The target is HicA, the toxin of a toxin-antitoxin system from Pseudomonadota. Its binding site spans several strands, the neighbouring loops and part of a helix.

Target sequence: MPDFEKLLKKLDDLTTSANTSCNEFTNLLIALGFQIENCGSAGHKIARHPAVSLIEYPNYNCGHNKGEAVKRPYIKKLYKFVKQHEEVIKEYLQ

The binder is an 88-residue minibinder that meets this site with two helices.

Starting sequence: SAEERRIIRNFRALLRFILRFYRRQRRELIARYKRKVAELRRNASSEEAVREALRELRRNLRGLKRNHEENVETHIENFEVEMAEAAA

Structure prediction before any mutation:
Amino acid sequence: MPDFEKLLKKLDDLTTSANTSCNEFTNLLIALGFQIENCGSAGHKIARHPAVSLIEYPNYNCGHNKGEAVKRPYIKKLYKFVKQHEEVIKEYLQ
Amino acid sequence: SAEERRIIRNFRALLRFILRFYRRQRRELIARYKRKVAELRRNASSEEAVREALRELRRNLRGLKRNHEENVETHIENFEVEMAEAAA
Repeated sequence: MPDFEKLLKKLDDLTTSANTSCNEFTNLLIALGFQIENCGSAGHKIARHPAVSLIEYPNYNCGHNKGEAVKRPYIKKLYKFVKQHEEVIKEYLQ
Repeated sequence: SAEERRIIRNFRALLRFILRFYRRQRRELIARYKRKVAELRRNASSEEAVREALRELRRNLRGLKRNHEENVETHIENFEVEMAEAAA
């Protein structure tokens, strides 16, 4: 399993990428322990983390079609969330 | 343009979904605590236990609202990026 620091660094790198695929971003979140749910609109997802509260679950959008890139505001939102809760997420992954 | 119109339609539809999702989450949270209070009263629990449950509800409602506002802000930021790209 990649360690937390490597996963966090990868997420940080994506915050400035123009070409992050939905699969790449979603798989990184899953590796960080998130549970990903589709939420009724095409491409929109809810990221729930079991180690964090039941009421703080960011969402993000993968666009309308499978090949569309995830836009940086969503990636930055998830990076901020992971940094904000990094100790509990890190502990959860051990 | 056709692309700009598509982006605006998607923004509006997604915003409506986000608002409905928040309202549902809020209703479910309140209903959970109504059931918790009813159970506490059936079990003859202290009034302090009821007051603590209601304080917990208030904390969770504030957190839920904060989370919703952050998701809306991110959605608006994404809309601005999409519109800028369509205009380029």

All structures and binding outcomes here come from computation, not experiment. Each step tests one substitution against the parent sequence, the best design up to that point.

## Step 1: N71Y

Binder N71, in helix 2, hydrogen-bonds to the backbone of target Y57 and N59 and rests against P58 and N59. Does N71Y strengthen or weaken the complex?

It is predicted to weaken it, and the parent sequence stays. The variant cannot be placed reliably on the target. Tyrosine probably neither fits here nor reproduces the small amide's backbone bonds.

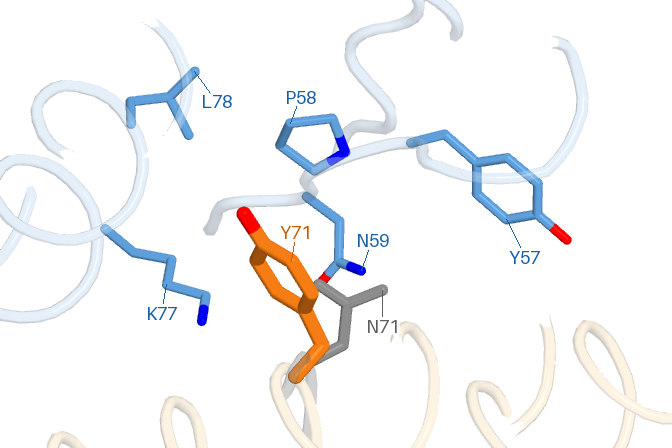
N71Y, with the old side chain in gray, the new one in orange, and target Y57, P58, N59, K77 and L78 in blue. The close-ups each come from a single predicted structure, whose polar contacts are dashed; only those that persist from model to model count as bonds in the text.

## Step 2: I18V

Binder I18, in helix 1, only grazes target H44 and N59. Would the I18V variant outcompete the parent sequence?

Yes, by a large predicted margin, and I18V is carried forward. V18 just brushes H44, while binder F17 gains contact with target G40 and binder H75 settles against target Y74. The smaller side chain may let its neighbours sit closer.

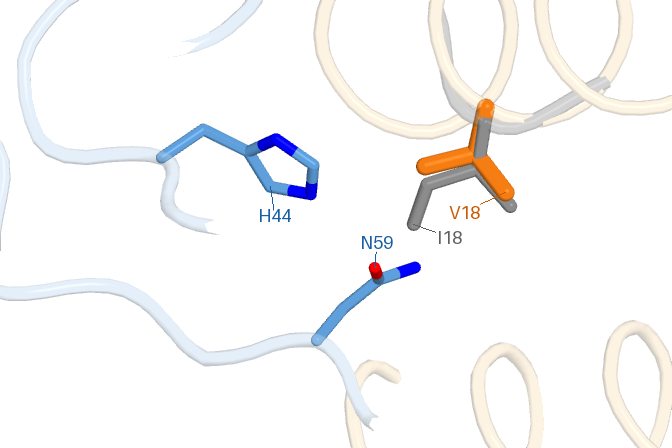
I18V beside target H44 and N59.

## Step 3: E77F

Binder E77, in helix 2, lies against target P73. How would E77F change engagement with the target?

It greatly weakens predicted engagement and is dropped. No dependable bound structure emerges, so contacts cannot explain the loss. The ring may be too bulky, or the negative charge may matter.

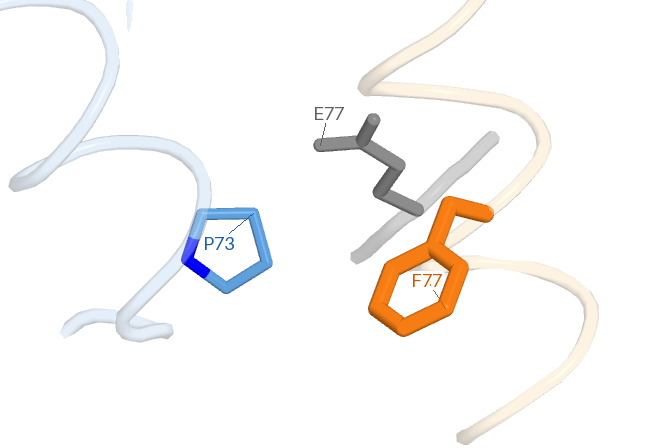
E77F beside target P73.

## Step 4: N67K

Binder N67, in helix 2, hydrogen-bonds to the backbone of target I55 and touches target E56. What does N67K mean for binding?

Predicted binding is sharply reduced, so asparagine stays. The modelled arrangement becomes uncertain, possibly because a long, charged side chain is hard to accommodate against this target loop.

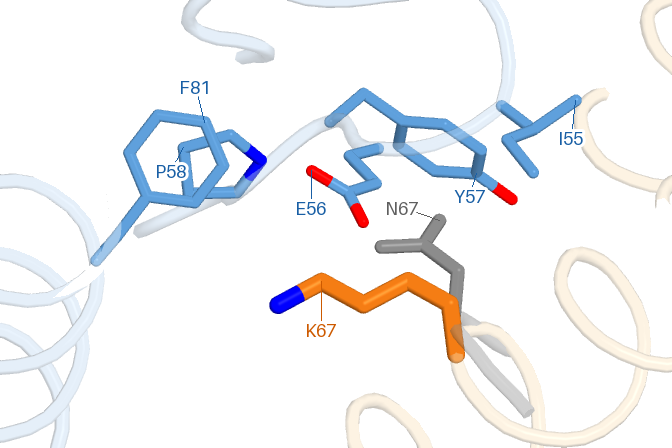
N67K with target I55, E56, Y57, P58 and F81.

## Step 5: V18F

Binder V18 makes only glancing contact with target H44. Is it true that V18F would leave binding unaffected?

No, binding is expected to drop steeply, and valine is retained. The variant finds no convincing placement. With valine ahead of both isoleucine and phenylalanine, this position seems to have little room.

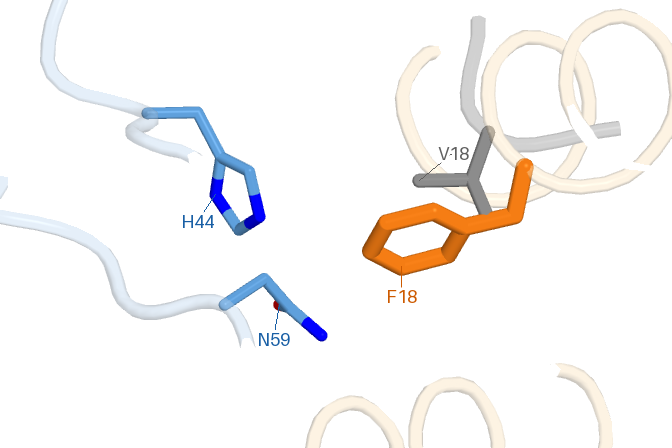
V18F beside target H44 and N59.

## Step 6: L14F

Binder L14, in helix 1, leans on target H44. Does L14F strengthen or weaken the complex?

It weakens the modelled complex and is not kept. F14 still touches H44 and also reaches target N61 and Y74, so the contacts alone do not explain the result. Perhaps the ring disturbs how the helices sit.

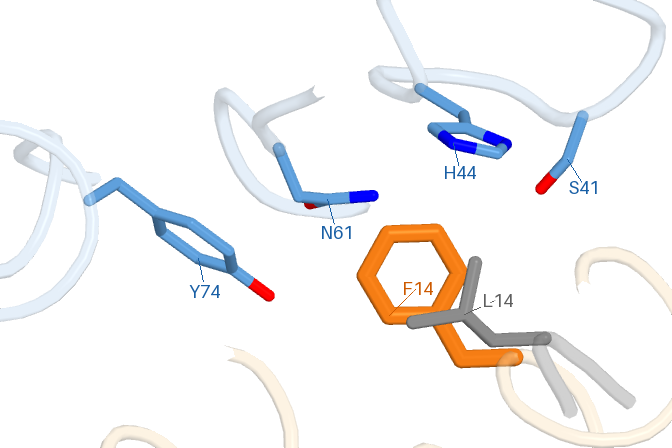
L14F among target S41, H44, N61 and Y74.

## Step 7: N78A

Binder N78, in helix 2, sits against target K71 and Y74. Would the N78A variant outcompete the parent sequence?

Yes, the prediction is that it would, and N78A is carried forward. Alanine keeps both contacts, and binder E82 now meets target K71. The amide had no hydrogen bond to the target, so a compact, helix-favoring residue plausibly does the same job at less cost.

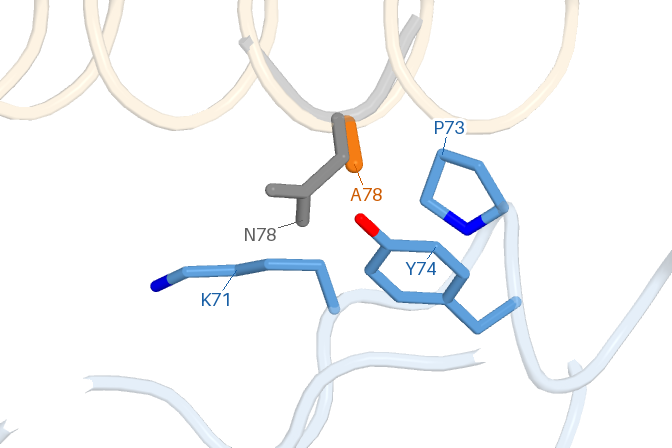
N78A with target K71, P73 and Y74.

## Step 8: E70Y

Binder E70, in helix 2, forms a salt bridge with target K77. How would E70Y change engagement?

It weakens computed engagement, so glutamate stays. Tyrosine lies against K77 but offers no opposite charge, which likely accounts for the loss.

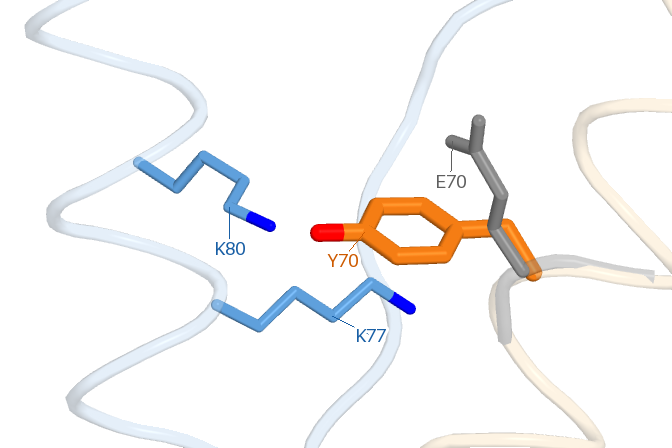
E70Y near target K77 and K80.

## Step 9: L64V

Binder L64, in helix 2, touches target I55. What is the binding consequence of L64V?

Predicted binding is essentially unaltered, and the parent sequence stands. Valine still reaches I55, suggesting that either aliphatic side chain can supply this hydrophobic contact.

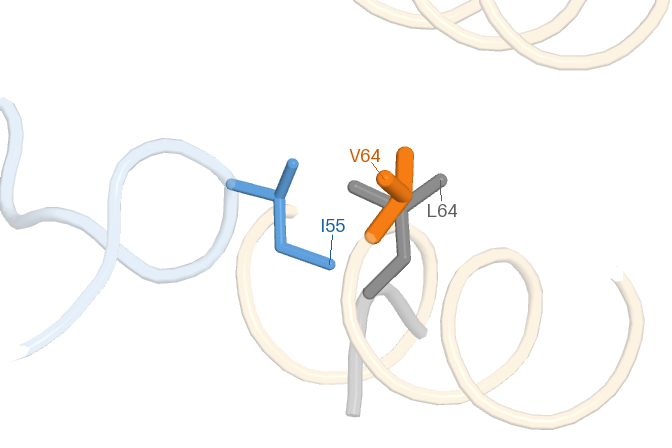
L64V beside target I55.

## Step 10: E56Q

The binder's own E56, in helix 2, has no lasting contact with the target. Is it true that E56Q would leave binding unaffected?

Yes, essentially so in the prediction, and it is not adopted. Glutamine also stays clear of the target, which probably explains the tolerance. Binder L64 loses contact with target I55 at no evident cost.

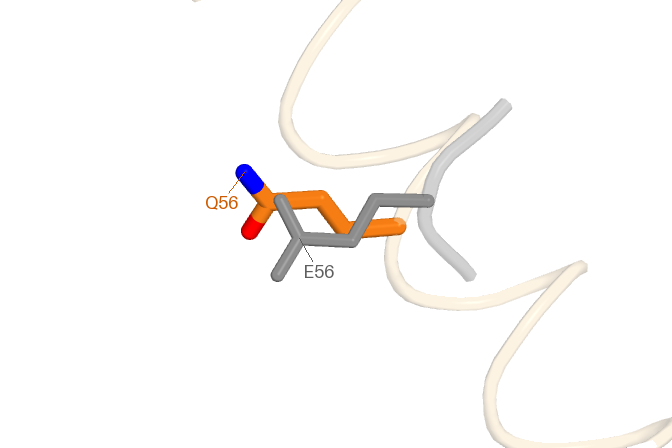
E56Q on the binder, with no target residue near enough to draw.

## Step 11: N67V

In the current parent sequence, binder N67 touches target E56 and Y57 and hydrogen-bonds to the Y57 backbone. Does N67V strengthen or weaken the complex?

It is predicted to do neither, so asparagine remains. Valine keeps only the contact with target E56, and binder L64 parts from target I55. The hydrogen bond appears dispensable when the replacement, unlike lysine, is compact.

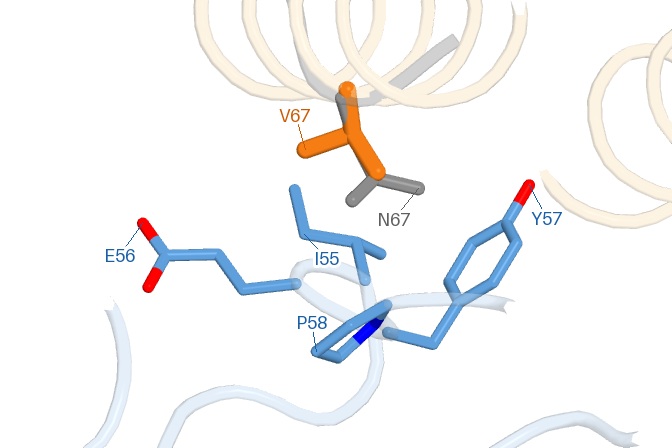
N67V with target I55, E56, Y57 and P58.

## Step 12: F17S

Binder F17, in helix 1, rests against target C39, G40 and H44. Would the F17S variant outcompete the parent sequence?

Yes, it is expected to, and F17S is carried forward. Serine stays against H44 and hydrogen-bonds to both that residue and the C39 backbone. Binder L14 now reaches target N61, binder V18 meets H44 more fully, and binder R24 forms a salt bridge with target E37. A small hydroxyl group may satisfy polar partners while letting helix 1 draw closer.

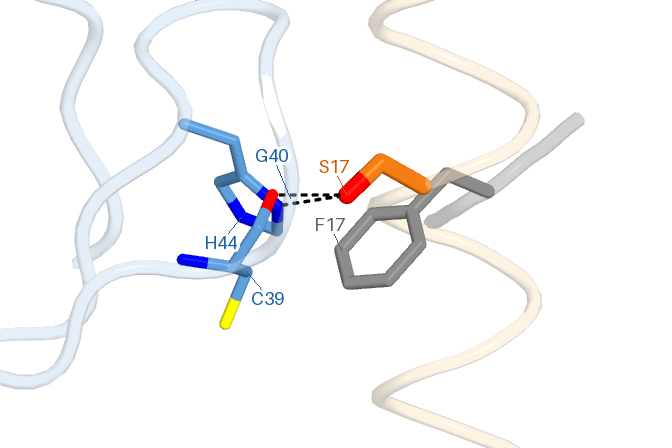
F17S with target C39, G40 and H44.

## Step 13: H75N

Binder H75, in helix 2, contacts target N59, Y60 and Y74, with hydrogen bonds to N59 and Y74. How would H75N change engagement?

It leaves predicted engagement about the same, and histidine stays. Asparagine preserves both hydrogen bonds with less packing, while binder F21 gains contact with target E37. The ring's packing seems to add little overall.

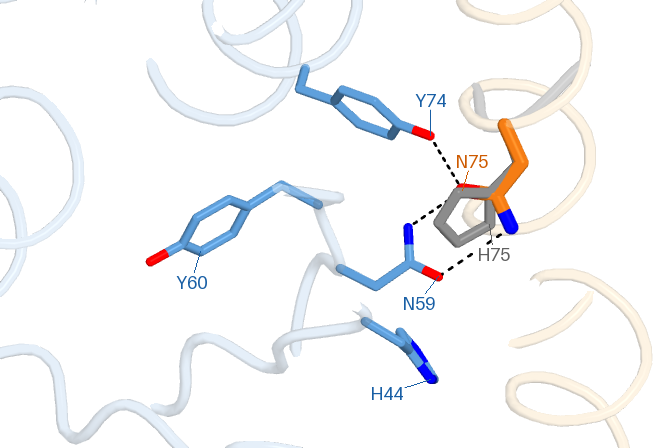
H75N among target H44, N59, Y60 and Y74.

## Step 14: N67L

Binder N67 now lies against target I55 and E56, still bonded to the backbone of target Y57. What does N67L do to binding?

It reduces computed binding and is set aside. Leucine touches only target E56, and binder L64 loses contact with target Y57. Valine gave up the hydrogen bond harmlessly in an earlier parent sequence, so the likelier problem is size, as with lysine.

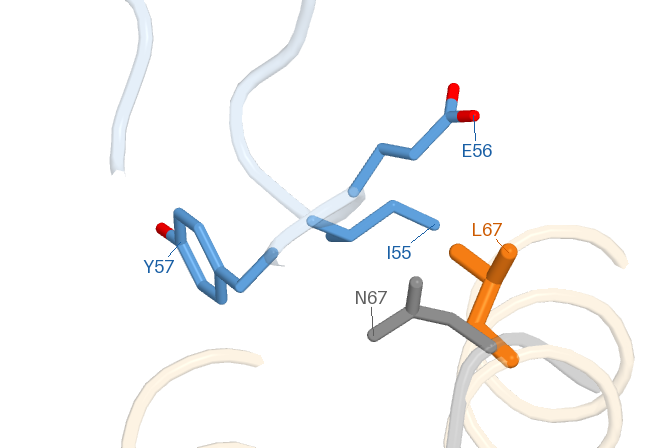
N67L with target I55, E56 and Y57.

## Step 15: H75G

Binder H75 still bonds to target N59 and Y74 and touches Y60. Is it true that H75G, which removes the side chain, would leave binding unaffected?

Yes, predicted binding hardly moves, and the parent sequence is retained. Glycine only skims Y74, and binder F21 again picks up target E37. That contact may compensate, or the histidine's bonds may bring little net benefit.

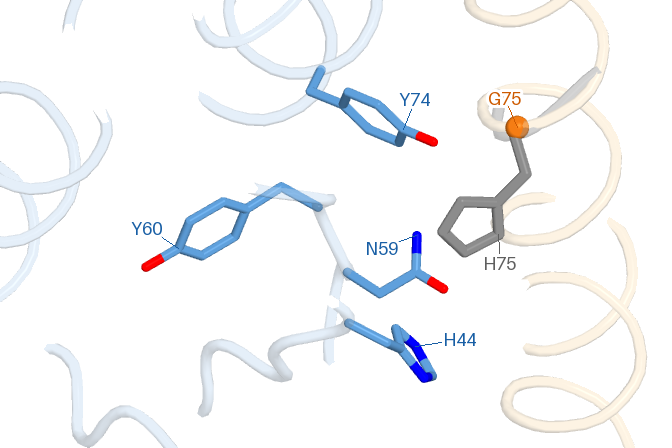
H75G among target H44, N59, Y60 and Y74.

## Step 16: V81L

Binder V81, late in helix 2, touches target P73. Does V81L strengthen or weaken the complex?

It does neither in the model, and valine stays. Leucine contacts target K71 instead, apparently an even trade.

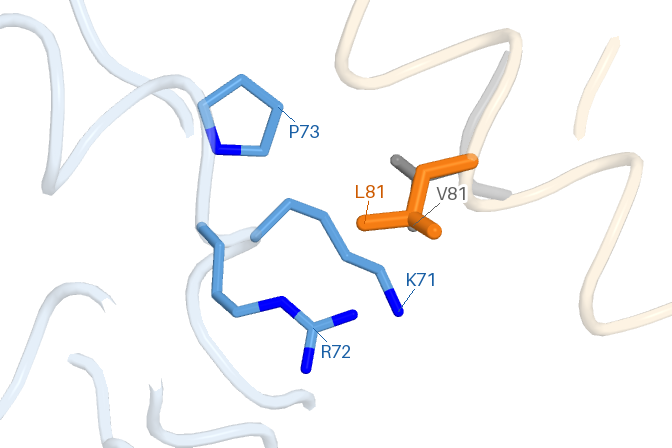
V81L near target K71, R72 and P73.

## The best design

The best design carries I18V, N78A and F17S. It is predicted to bind far better than the start, and its interface is modelled with confidence.

Final sequence: SAEERRIIRNFRALLRSVLRFYRRQRRELIARYKRKVAELRRNASSEEAVREALRELRRNLRGLKRNHEENVETHIEAFEVEMAEAAA

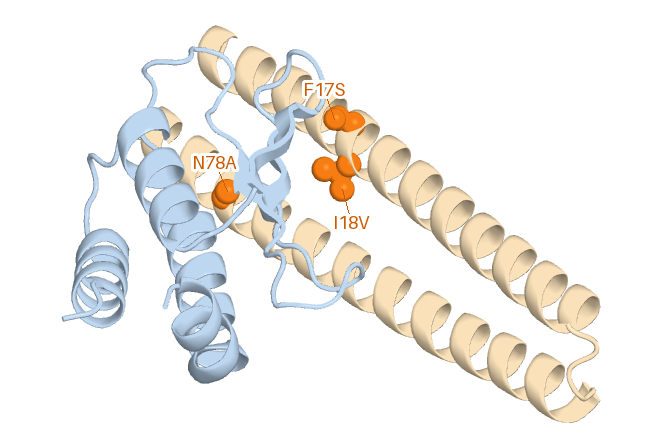
The whole final complex, with the target in pale blue, the binder in pale orange, and side chains that differ from the start as orange spheres.

## What does HicA want from a binder?

On helix 1, the predictions favor small side chains facing target C39 and H44: a hydrogen-bonding serine at binder position 17 and valine at 18, with leucine preferred to phenylalanine at 14. Binder F21 covers target C39, I46 and Y57, binder R24 pairs with target E37, and binder Q25 bonds to target R48, though none of these three is varied.

On helix 2, they favor asparagine at 71 to bond to the backbone of target Y57 and N59, glutamate at 70 opposite target K77, glutamate at 77 beside target P73, and alanine at 78 against target K71 and Y74. Binder position 67 suits a compact residue such as asparagine or valine, while positions 56, 64, 75 and 81 tolerate the substitutions tried.

The predictions mainly disfavor added bulk: the aromatic residues tried at binder positions 14, 18, 70, 71 and 77, and lysine or leucine at 67. Every predicted gain comes from a smaller side chain, accompanied by new contacts elsewhere along the binder.